Editing a two-helix minibinder against a Myb/SANT-like domain

A tryptophan sits on one of the target's helices, amid acidic side chains and near a patch of leucine, valine and isoleucine. The target is a Myb/SANT-like domain-containing protein from a plant of the Heliantheae alliance, and the binder was a 65-residue minibinder. Every structure and binding effect described here was computed, and none was measured.

Target sequence: METQVDLARGPGKNKRKWNNIEDEKLVAAMLDVLNSGSNYKSDNGFKPGFYNAVEQQLAKALPEAGIKAKPHIESRIKTMKSDWSAVHDMLAWNNTSGFGWDHNNDMLDAPQPVWQAYIQVHKNASKWRGKKFPHYWDLCNRLNIISLRAVVVCDRILL

Starting binder: SPEDESKLLMEALKARLGRQRAALEELERNAGKYSPEEFERRRKKIKRRIEAIIQNMEEVAAANQ

Backbone model:
């Protein structure tokens, strides 16, 4: 009874759940691949072979997890990039005022009026109120082509 | 100007590198506060950050040639 294809729901149908340990190991594997000097980055994403290289690195830390480059790693990295962009845009909003970072909880921090003003225009941002994203800064390092503006925003949250 | 932005970017990366090197030294001074496994996890994380920053600096320098 596998013949029904829900094209409207296709991308989320087979999504693997990732726990915090797996996410931490994934970020480490991504950095190891990107730091190797191999040119896997492109203007709009990653070049062919990147996800397979990440799978090989991740298997060293999680050999029994059954995590595959496609669909698991590709899907999770796309989610992490989307989440990073949302958090980054909030930190960049009004340049340096408004959103900050709660280092104890690894999440966005702001007074209630700041949250209300941002969410009024960006309703999907409400999900970040009280939600951890511990990988924000590590993803700043290699996720995108490096720029001064991005470094300034990202480094606001360093201790 | 493009030259000013590139210089400021390199300065920011050098500052970022310095902070991570200091964090590594601090972790090593406080090694006794962690189990061996947790200490190595934290140490590897900082070392990955340092390697990423150095790679970024090399890419910025190459772009200025």
């Amino acid at each position: 009874m596998e013949t029904q294809v829900d094209l409207a729901r296709g991308p989320g149908k087979n999504k693997r759940k990732w726990n915090n340990i797996e996410d931490e190991k994934l970020v480490a594997a991504m950095l190891d691949v990107l730091n190797s000097g191999s040119n896997y980055k492109s203007d709009n994403g990653f070049k062919p072979g990147f996800y397979n290289a990440v799978e090989q690195q991740l298997a060293k830390a999680l050999p029994e997890a059954g995590i595959k480059a496609k669909p698991h790693i590709e899907s999770r990295i796309k989610t992490m990039k989307s989440d990073w962009s949302a958090v980054h845009d909030m930190l960049a909003w009004n340049n340096t005022s408004g959103f900050g970072w709660d280092h104890n909880n690894d999440m966005l921090d702001a007074p209630q009026p700041v949250w209300q003003a941002y969410i009024q225009v960006h309703k999907n941002a409400s999900k970040w109120r009280g939600k951890k994203f511990p990988h924000y800064w590590d993803l700043c390092n290699r996720l995108n082509i490096i720029s001064l503006r991005a470094v300034v925003v990202c480094d606001r949250i360093l201790l | 100007s493009p030259e000013d932005e590139s210089k400021l970017l390199m300065e920011a990366l050098k500052a970022r590198l310095g902070r991570q090197r200091a964090a590594l030294e601090e972790l090593e001074r406080n090694a006794g506060k962690y189990s061996p496994e947790e200490f190595e996890r934290r140490r590897k994380k900082i070392k990955r950050r340092i390697e990423a920053i150095i790679q970024n600096m090399e890419e910025v320098a190459a772009a200025n040639q």

The binder's first helix ran from that tryptophan, Trp137, toward target Asp155, Val151 and Leu148. Its second helix crossed target Glu24, Asp32, Asn35, Asp138, Asn141 and Arg142. Each design was made from the best one so far, called the parent, and compared with it.

The first design carried Q55V on the second helix, where Gln55 lay against target Arg142. The predicted effect was positive, and this design became the parent. Val55 kept that contact and also reached target Asn35. A compact, branched side chain may have settled between them more readily than a flexible glutamine.

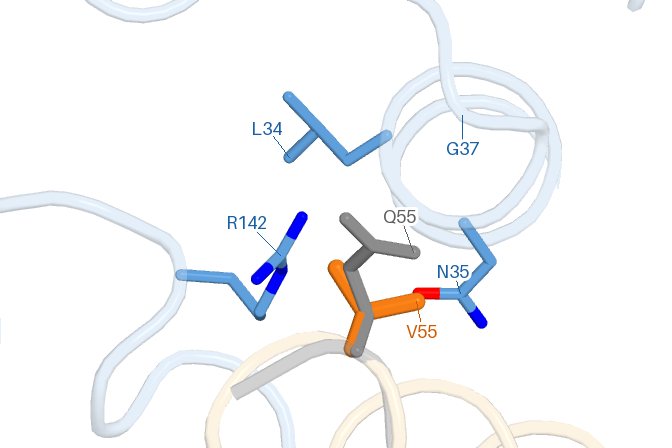
Q55V near target Asn35 and Arg142, with the old side chain in gray, the new one in orange and target residues in blue. In every panel, a dashed line is a polar contact in that particular model; a bond that most other predictions lack is treated as absent in the text.

N56L/A62G changed two positions on the same helix. Asn56 hydrogen-bonded to target Arg142 and touched Ile146, while Ala62 had no lasting contact. The pair had a strongly negative predicted effect and was dropped. No reliable bound arrangement emerged. Leucine cannot make asparagine's side-chain hydrogen bonds and glycine can loosen a helix, so either edit could have been responsible.

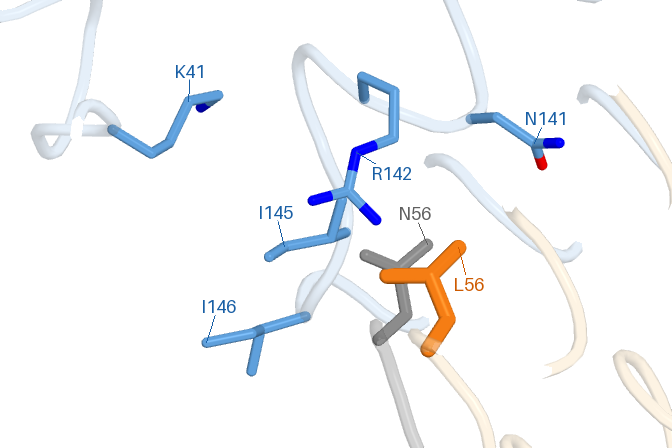
N56L beside target Asn141, Arg142 and Ile146.

R49N replaced an arginine that rested on target Trp137 and formed a salt bridge with Asp138. Its predicted effect was negative, so the parent stayed. Asn49 hydrogen-bonded to target Asp138 and Asn141, but these bonds apparently did not make up for the lost charge and tryptophan contact.

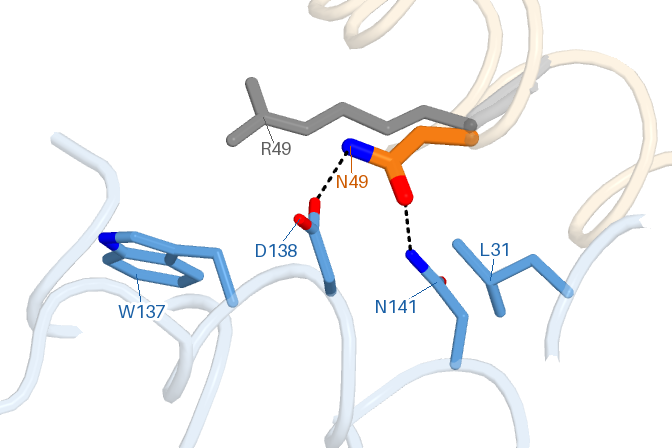
R49N with target Trp137, Asp138 and Asn141.

E51K reversed the charge of Glu51, which touched target Asn35 and, in the starting design, lay near Asp32. Here the predicted effect was positive, and the edit was carried forward. Lys51 still touched Asn35, and binder Arg48 gained a hydrogen bond to the backbone of target Ala28. Removing a negative charge near an acidic surface probably relieved repulsion.

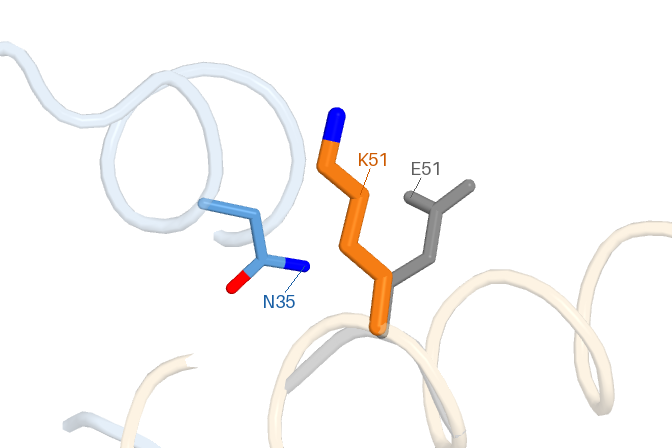
E51K next to target Asn35.

N56D put a charge on Asn56, which hydrogen-bonded to target Arg142 and the Asn141 backbone and touched Ile146. The edit was set aside after a negative predicted effect. Asp56 formed a salt bridge with Arg142 but lost the backbone bond, and binder Arg16 lost its bond to Asn141. In this parent, the new ion pair seemingly did not repay the disturbed hydrogen bonding.

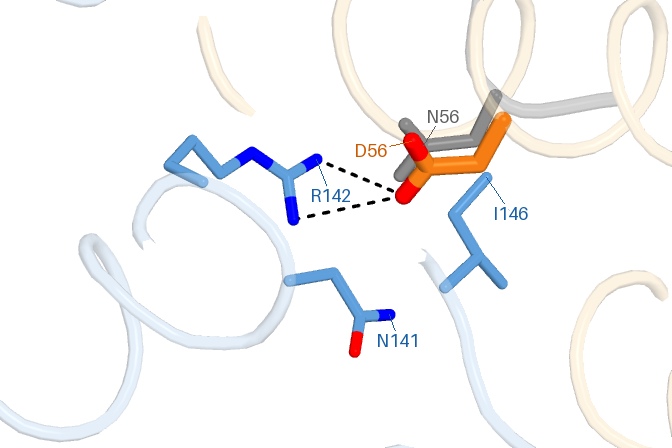
N56D among target Asn141, Arg142 and Ile146.

On the first helix, A12I enlarged Ala12, which only grazed target Leu148, Val151 and Asp155. The predicted effect came out negative, leaving the parent in place. Ile12 did press against Val151, but binder Ala52 lost contact with target Asn141. The added bulk may have nudged the binder out of position.

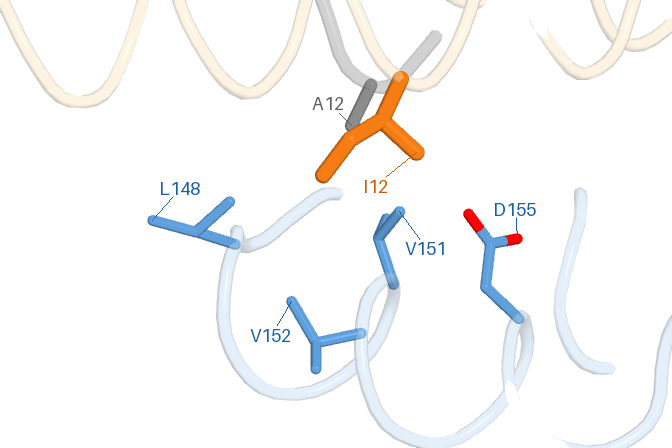
A12I facing target Leu148, Val151 and Asp155.

A52D altered an alanine that nestled against target Asn141 and Arg142. A large negative effect was predicted, and the design went no further. The modelling found no dependable placement for this binder. Despite the nearby arginine, the spot was probably too cramped for a carboxylate, which is costly to strip of water.

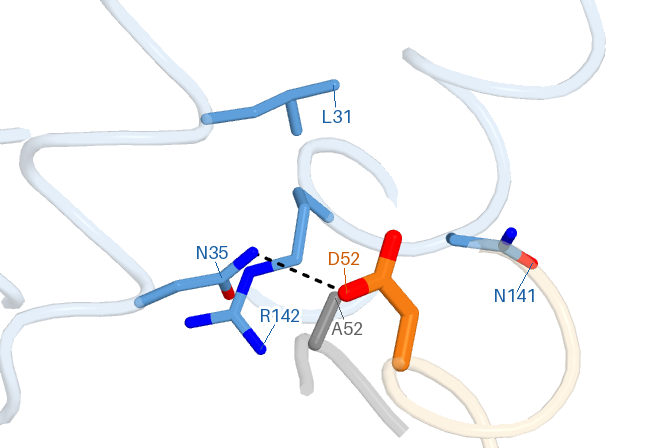
A52D close to target Asn35, Asn141 and Arg142.

L8E exchanged Leu8, which leaned on target Leu148, for glutamate. The predicted effect was sharply negative, and leucine was retained. Glu8 left Leu148 and merely brushed target Val152, suggesting that a charged group could not replace a nonpolar one on this greasy patch.

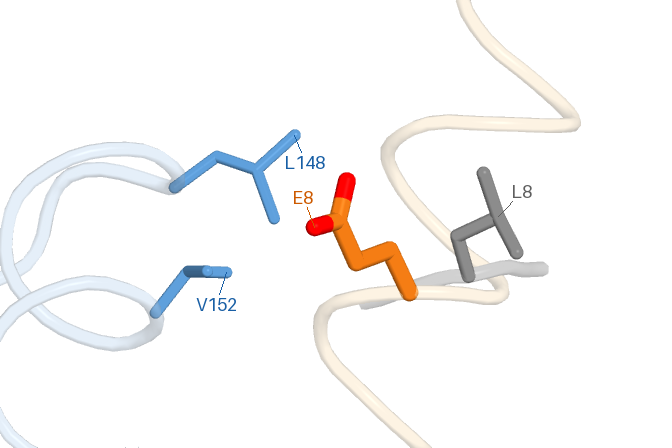
L8E by target Leu148 and Val152.

R16A truncated Arg16, which touched target Trp137 and Val151, hydrogen-bonded to Asn141 and formed a salt bridge with Asp155. Its predicted effect was strongly negative, so it was discarded. Ala16 scarcely reached Asp155. Binder Leu13 and Ile53 picked up nonpolar contacts, but Ala52 and Asn56 lost their contacts with target Asn141. The arginine seems to have tied several parts of the site together.

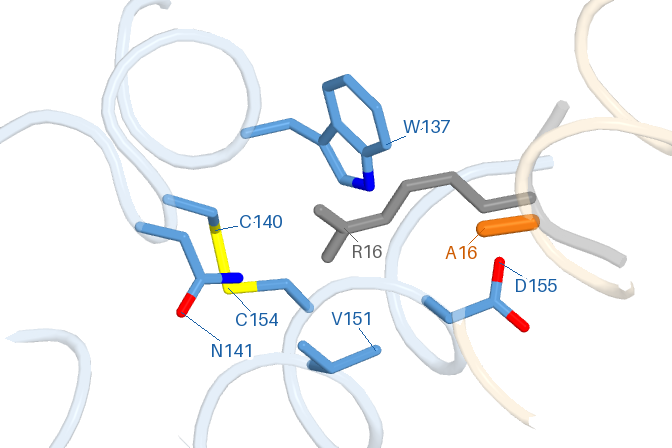
R16A with target Trp137, Asn141, Val151 and Asp155.

L9M substituted methionine for Leu9, which lay across target Ile146, Ser147, Leu148 and Val151. The parent was kept, since the predicted effect was large and negative. Met9 held only Leu148 and Val151, and farther away binder Lys45 lost its salt bridge to target Asp138. Leucine's branched shape probably fitted here in a way that an unbranched chain could not.

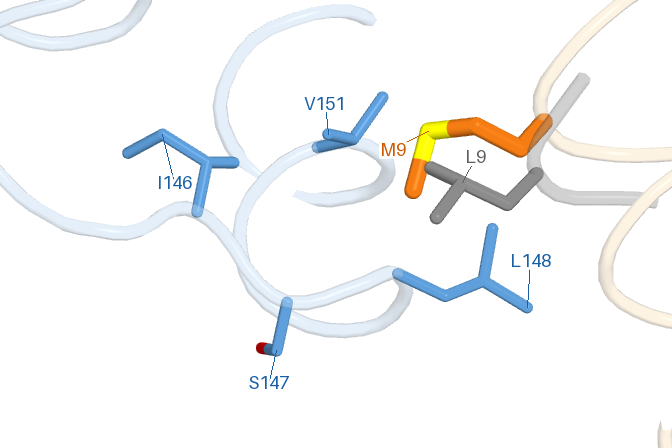
L9M against target Ile146, Ser147, Leu148 and Val151.

L13F/A52G edited both helices. Leu13 skimmed target Ile146 and Val151, while Ala52 sat against Asn141 and Arg142. Together the edits had a positive predicted effect, and both passed into the new parent. Phe13 rested on Val151, and Gly52 touched the target only lightly. Binder Asn56 gained a hydrogen bond to Asn141 and Glu59 a salt bridge to target Lys41, although Leu9, Arg16 and Gln20 each lost some packing. The ring may have filled space while glycine let the helix settle, but neither edit was tested alone.

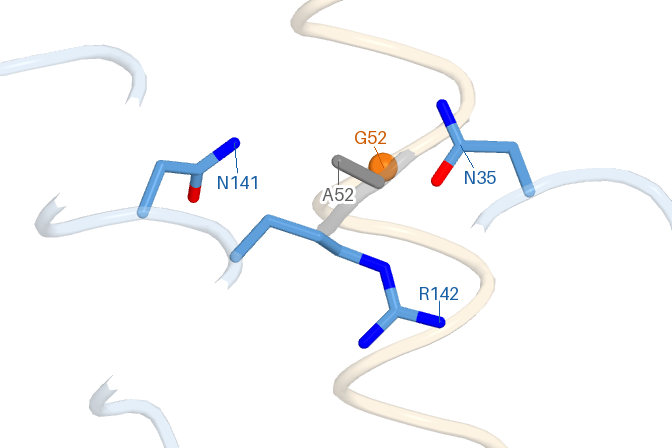
A52G near target Asn35, Asn141 and Arg142.

R48M removed the charge of Arg48, which stretched along target Ala28 and Leu31 and formed a salt bridge with Asp32. The predicted effect proved heavily negative, and arginine stayed. Met48 still touched Leu31 and Asp32, but the salt bridge and the Ala28 contact were gone. A long nonpolar chain apparently did only part of arginine's job.

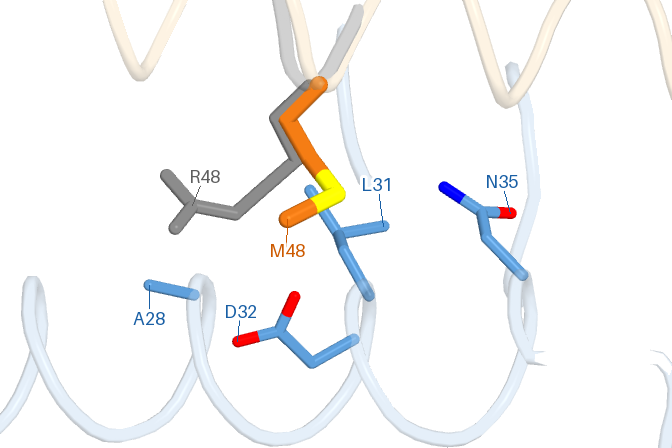
R48M alongside target Ala28, Leu31 and Asp32.

R16Q returned to Arg16, which in this parent contacted target Trp137, Asn141 and Asp155. With a negative predicted effect, it was not adopted. Gln16 still lay against Trp137 and hydrogen-bonded to Asp155, but lacked the salt bridge and the bond to Asn141. Glutamine was less costly than alanine had been in the earlier parent, which suggests that both reach and charge mattered.

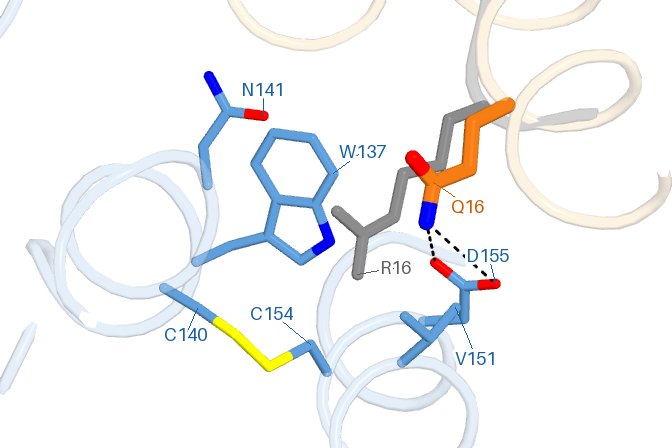
R16Q amid target Trp137, Asn141 and Asp155.

R41K swapped the binder's Arg41, which lay against target Glu24 and formed a salt bridge with it, for lysine. The predicted effect was neutral, and the parent was unchanged. The lysine lost the packing but kept the salt bridge, so a positive charge appeared to be enough.

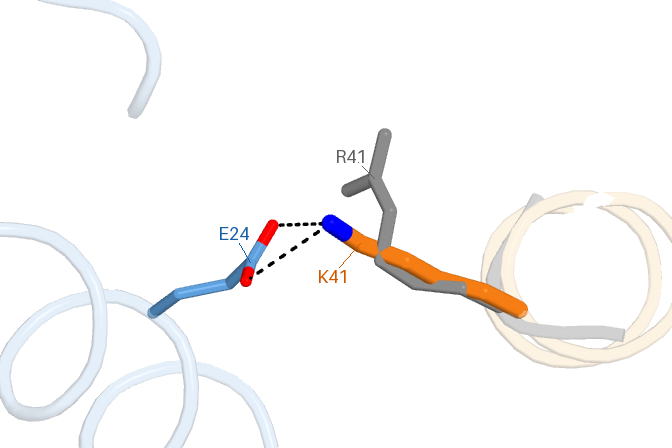
R41K opposite target Glu24.

N56D was then made in the current parent, where Asn56 hydrogen-bonded to target Asn141, including its backbone, and touched Ile145. This time the predicted effect was negligible, and asparagine remained. Asp56 again paired with target Arg142 and touched Ile146, while binder Arg16 again lost its bond to Asn141. The contacts did not clearly explain the difference from the earlier result, but an edit's effect can depend on its parent.

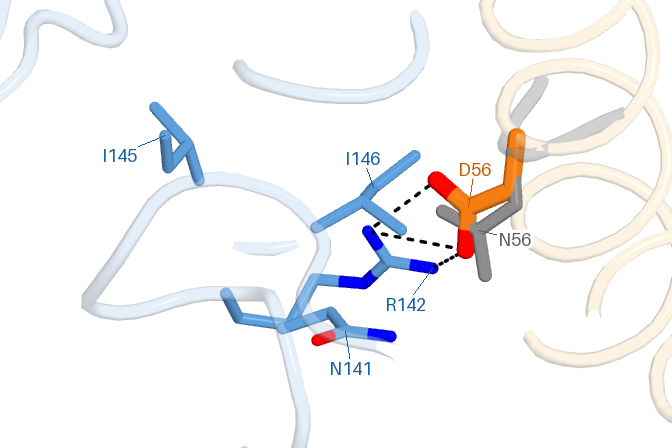
N56D with target Asn141, Arg142, Ile145 and Ile146.

R19K shortened Arg19, which formed a salt bridge with target Asp155 and touched Leu159. Essentially no effect was predicted, so the edit was not kept. Lys19 gave up the salt bridge and lay along target Leu158 and Leu159. That packing may have offset the loss, or the bridge may have contributed little.

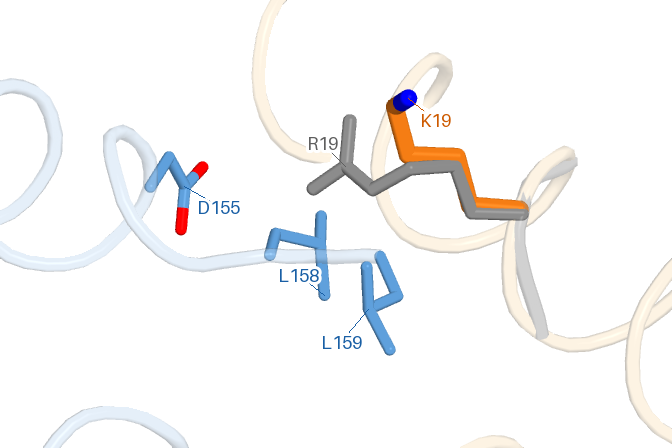
R19K beside target Asp155, Leu158 and Leu159.

L9A trimmed Leu9, which now contacted target Leu148 and Val151. The predicted effect was markedly negative, and the parent stood. Ala9 reached only Leu148, and neighboring binder Leu8 lost its own contact with that residue. Together with the methionine result, this suggested that both size and shape mattered at this position.

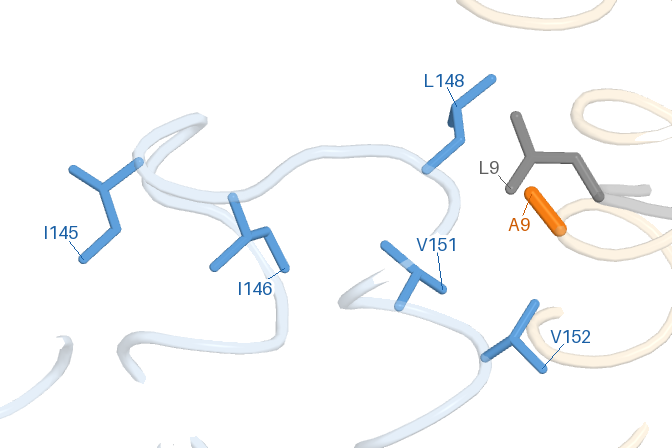
L9A near target Ile146, Leu148 and Val151.

The best design overall carried L13F/E51K/A52G/Q55V. Its predicted advantage over the starting binder was large, and its interface was modelled with confidence.

Final binder: SPEDESKLLMEAFKARLGRQRAALEELERNAGKYSPEEFERRRKKIKRRIKGIIVNMEEVAAANQ

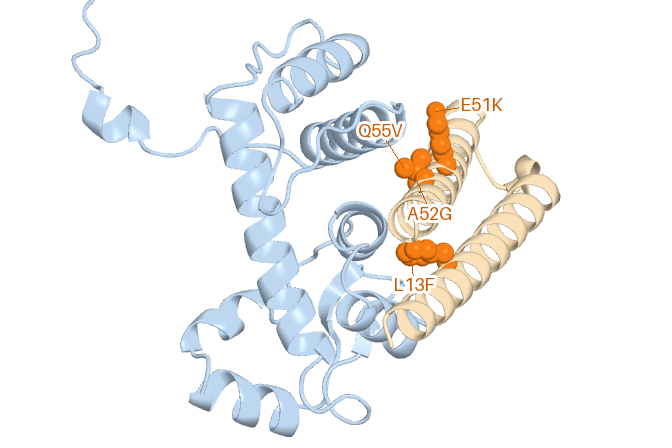
The final complex, with the target in pale blue, the binder in pale orange and side chains that differ from the start as orange spheres.

For this target, the predictions favored leucines at binder positions 8 and 9 to cover target Leu148 and Val151. They favored arginines that both pack and pair with an acid: binder Arg16 with target Trp137 and Asp155, Arg48 with Leu31 and Asp32, and Arg49 with Trp137 and Asp138. Lysine served about as well as arginine at binder positions 19 and 41.

Around target Asn35, Asn141 and Arg142, the preferred binder residues were lysine at 51, a very small residue at 52 and valine at 55. Asparagine at 56 was never bettered, and Phe13 was favored in combination with Gly52. The predictions argued against acidic side chains at binder positions 8, 51 and 52, added bulk at 12, reshaping Leu9, and neutral replacements for Arg16, Arg48 or Arg49.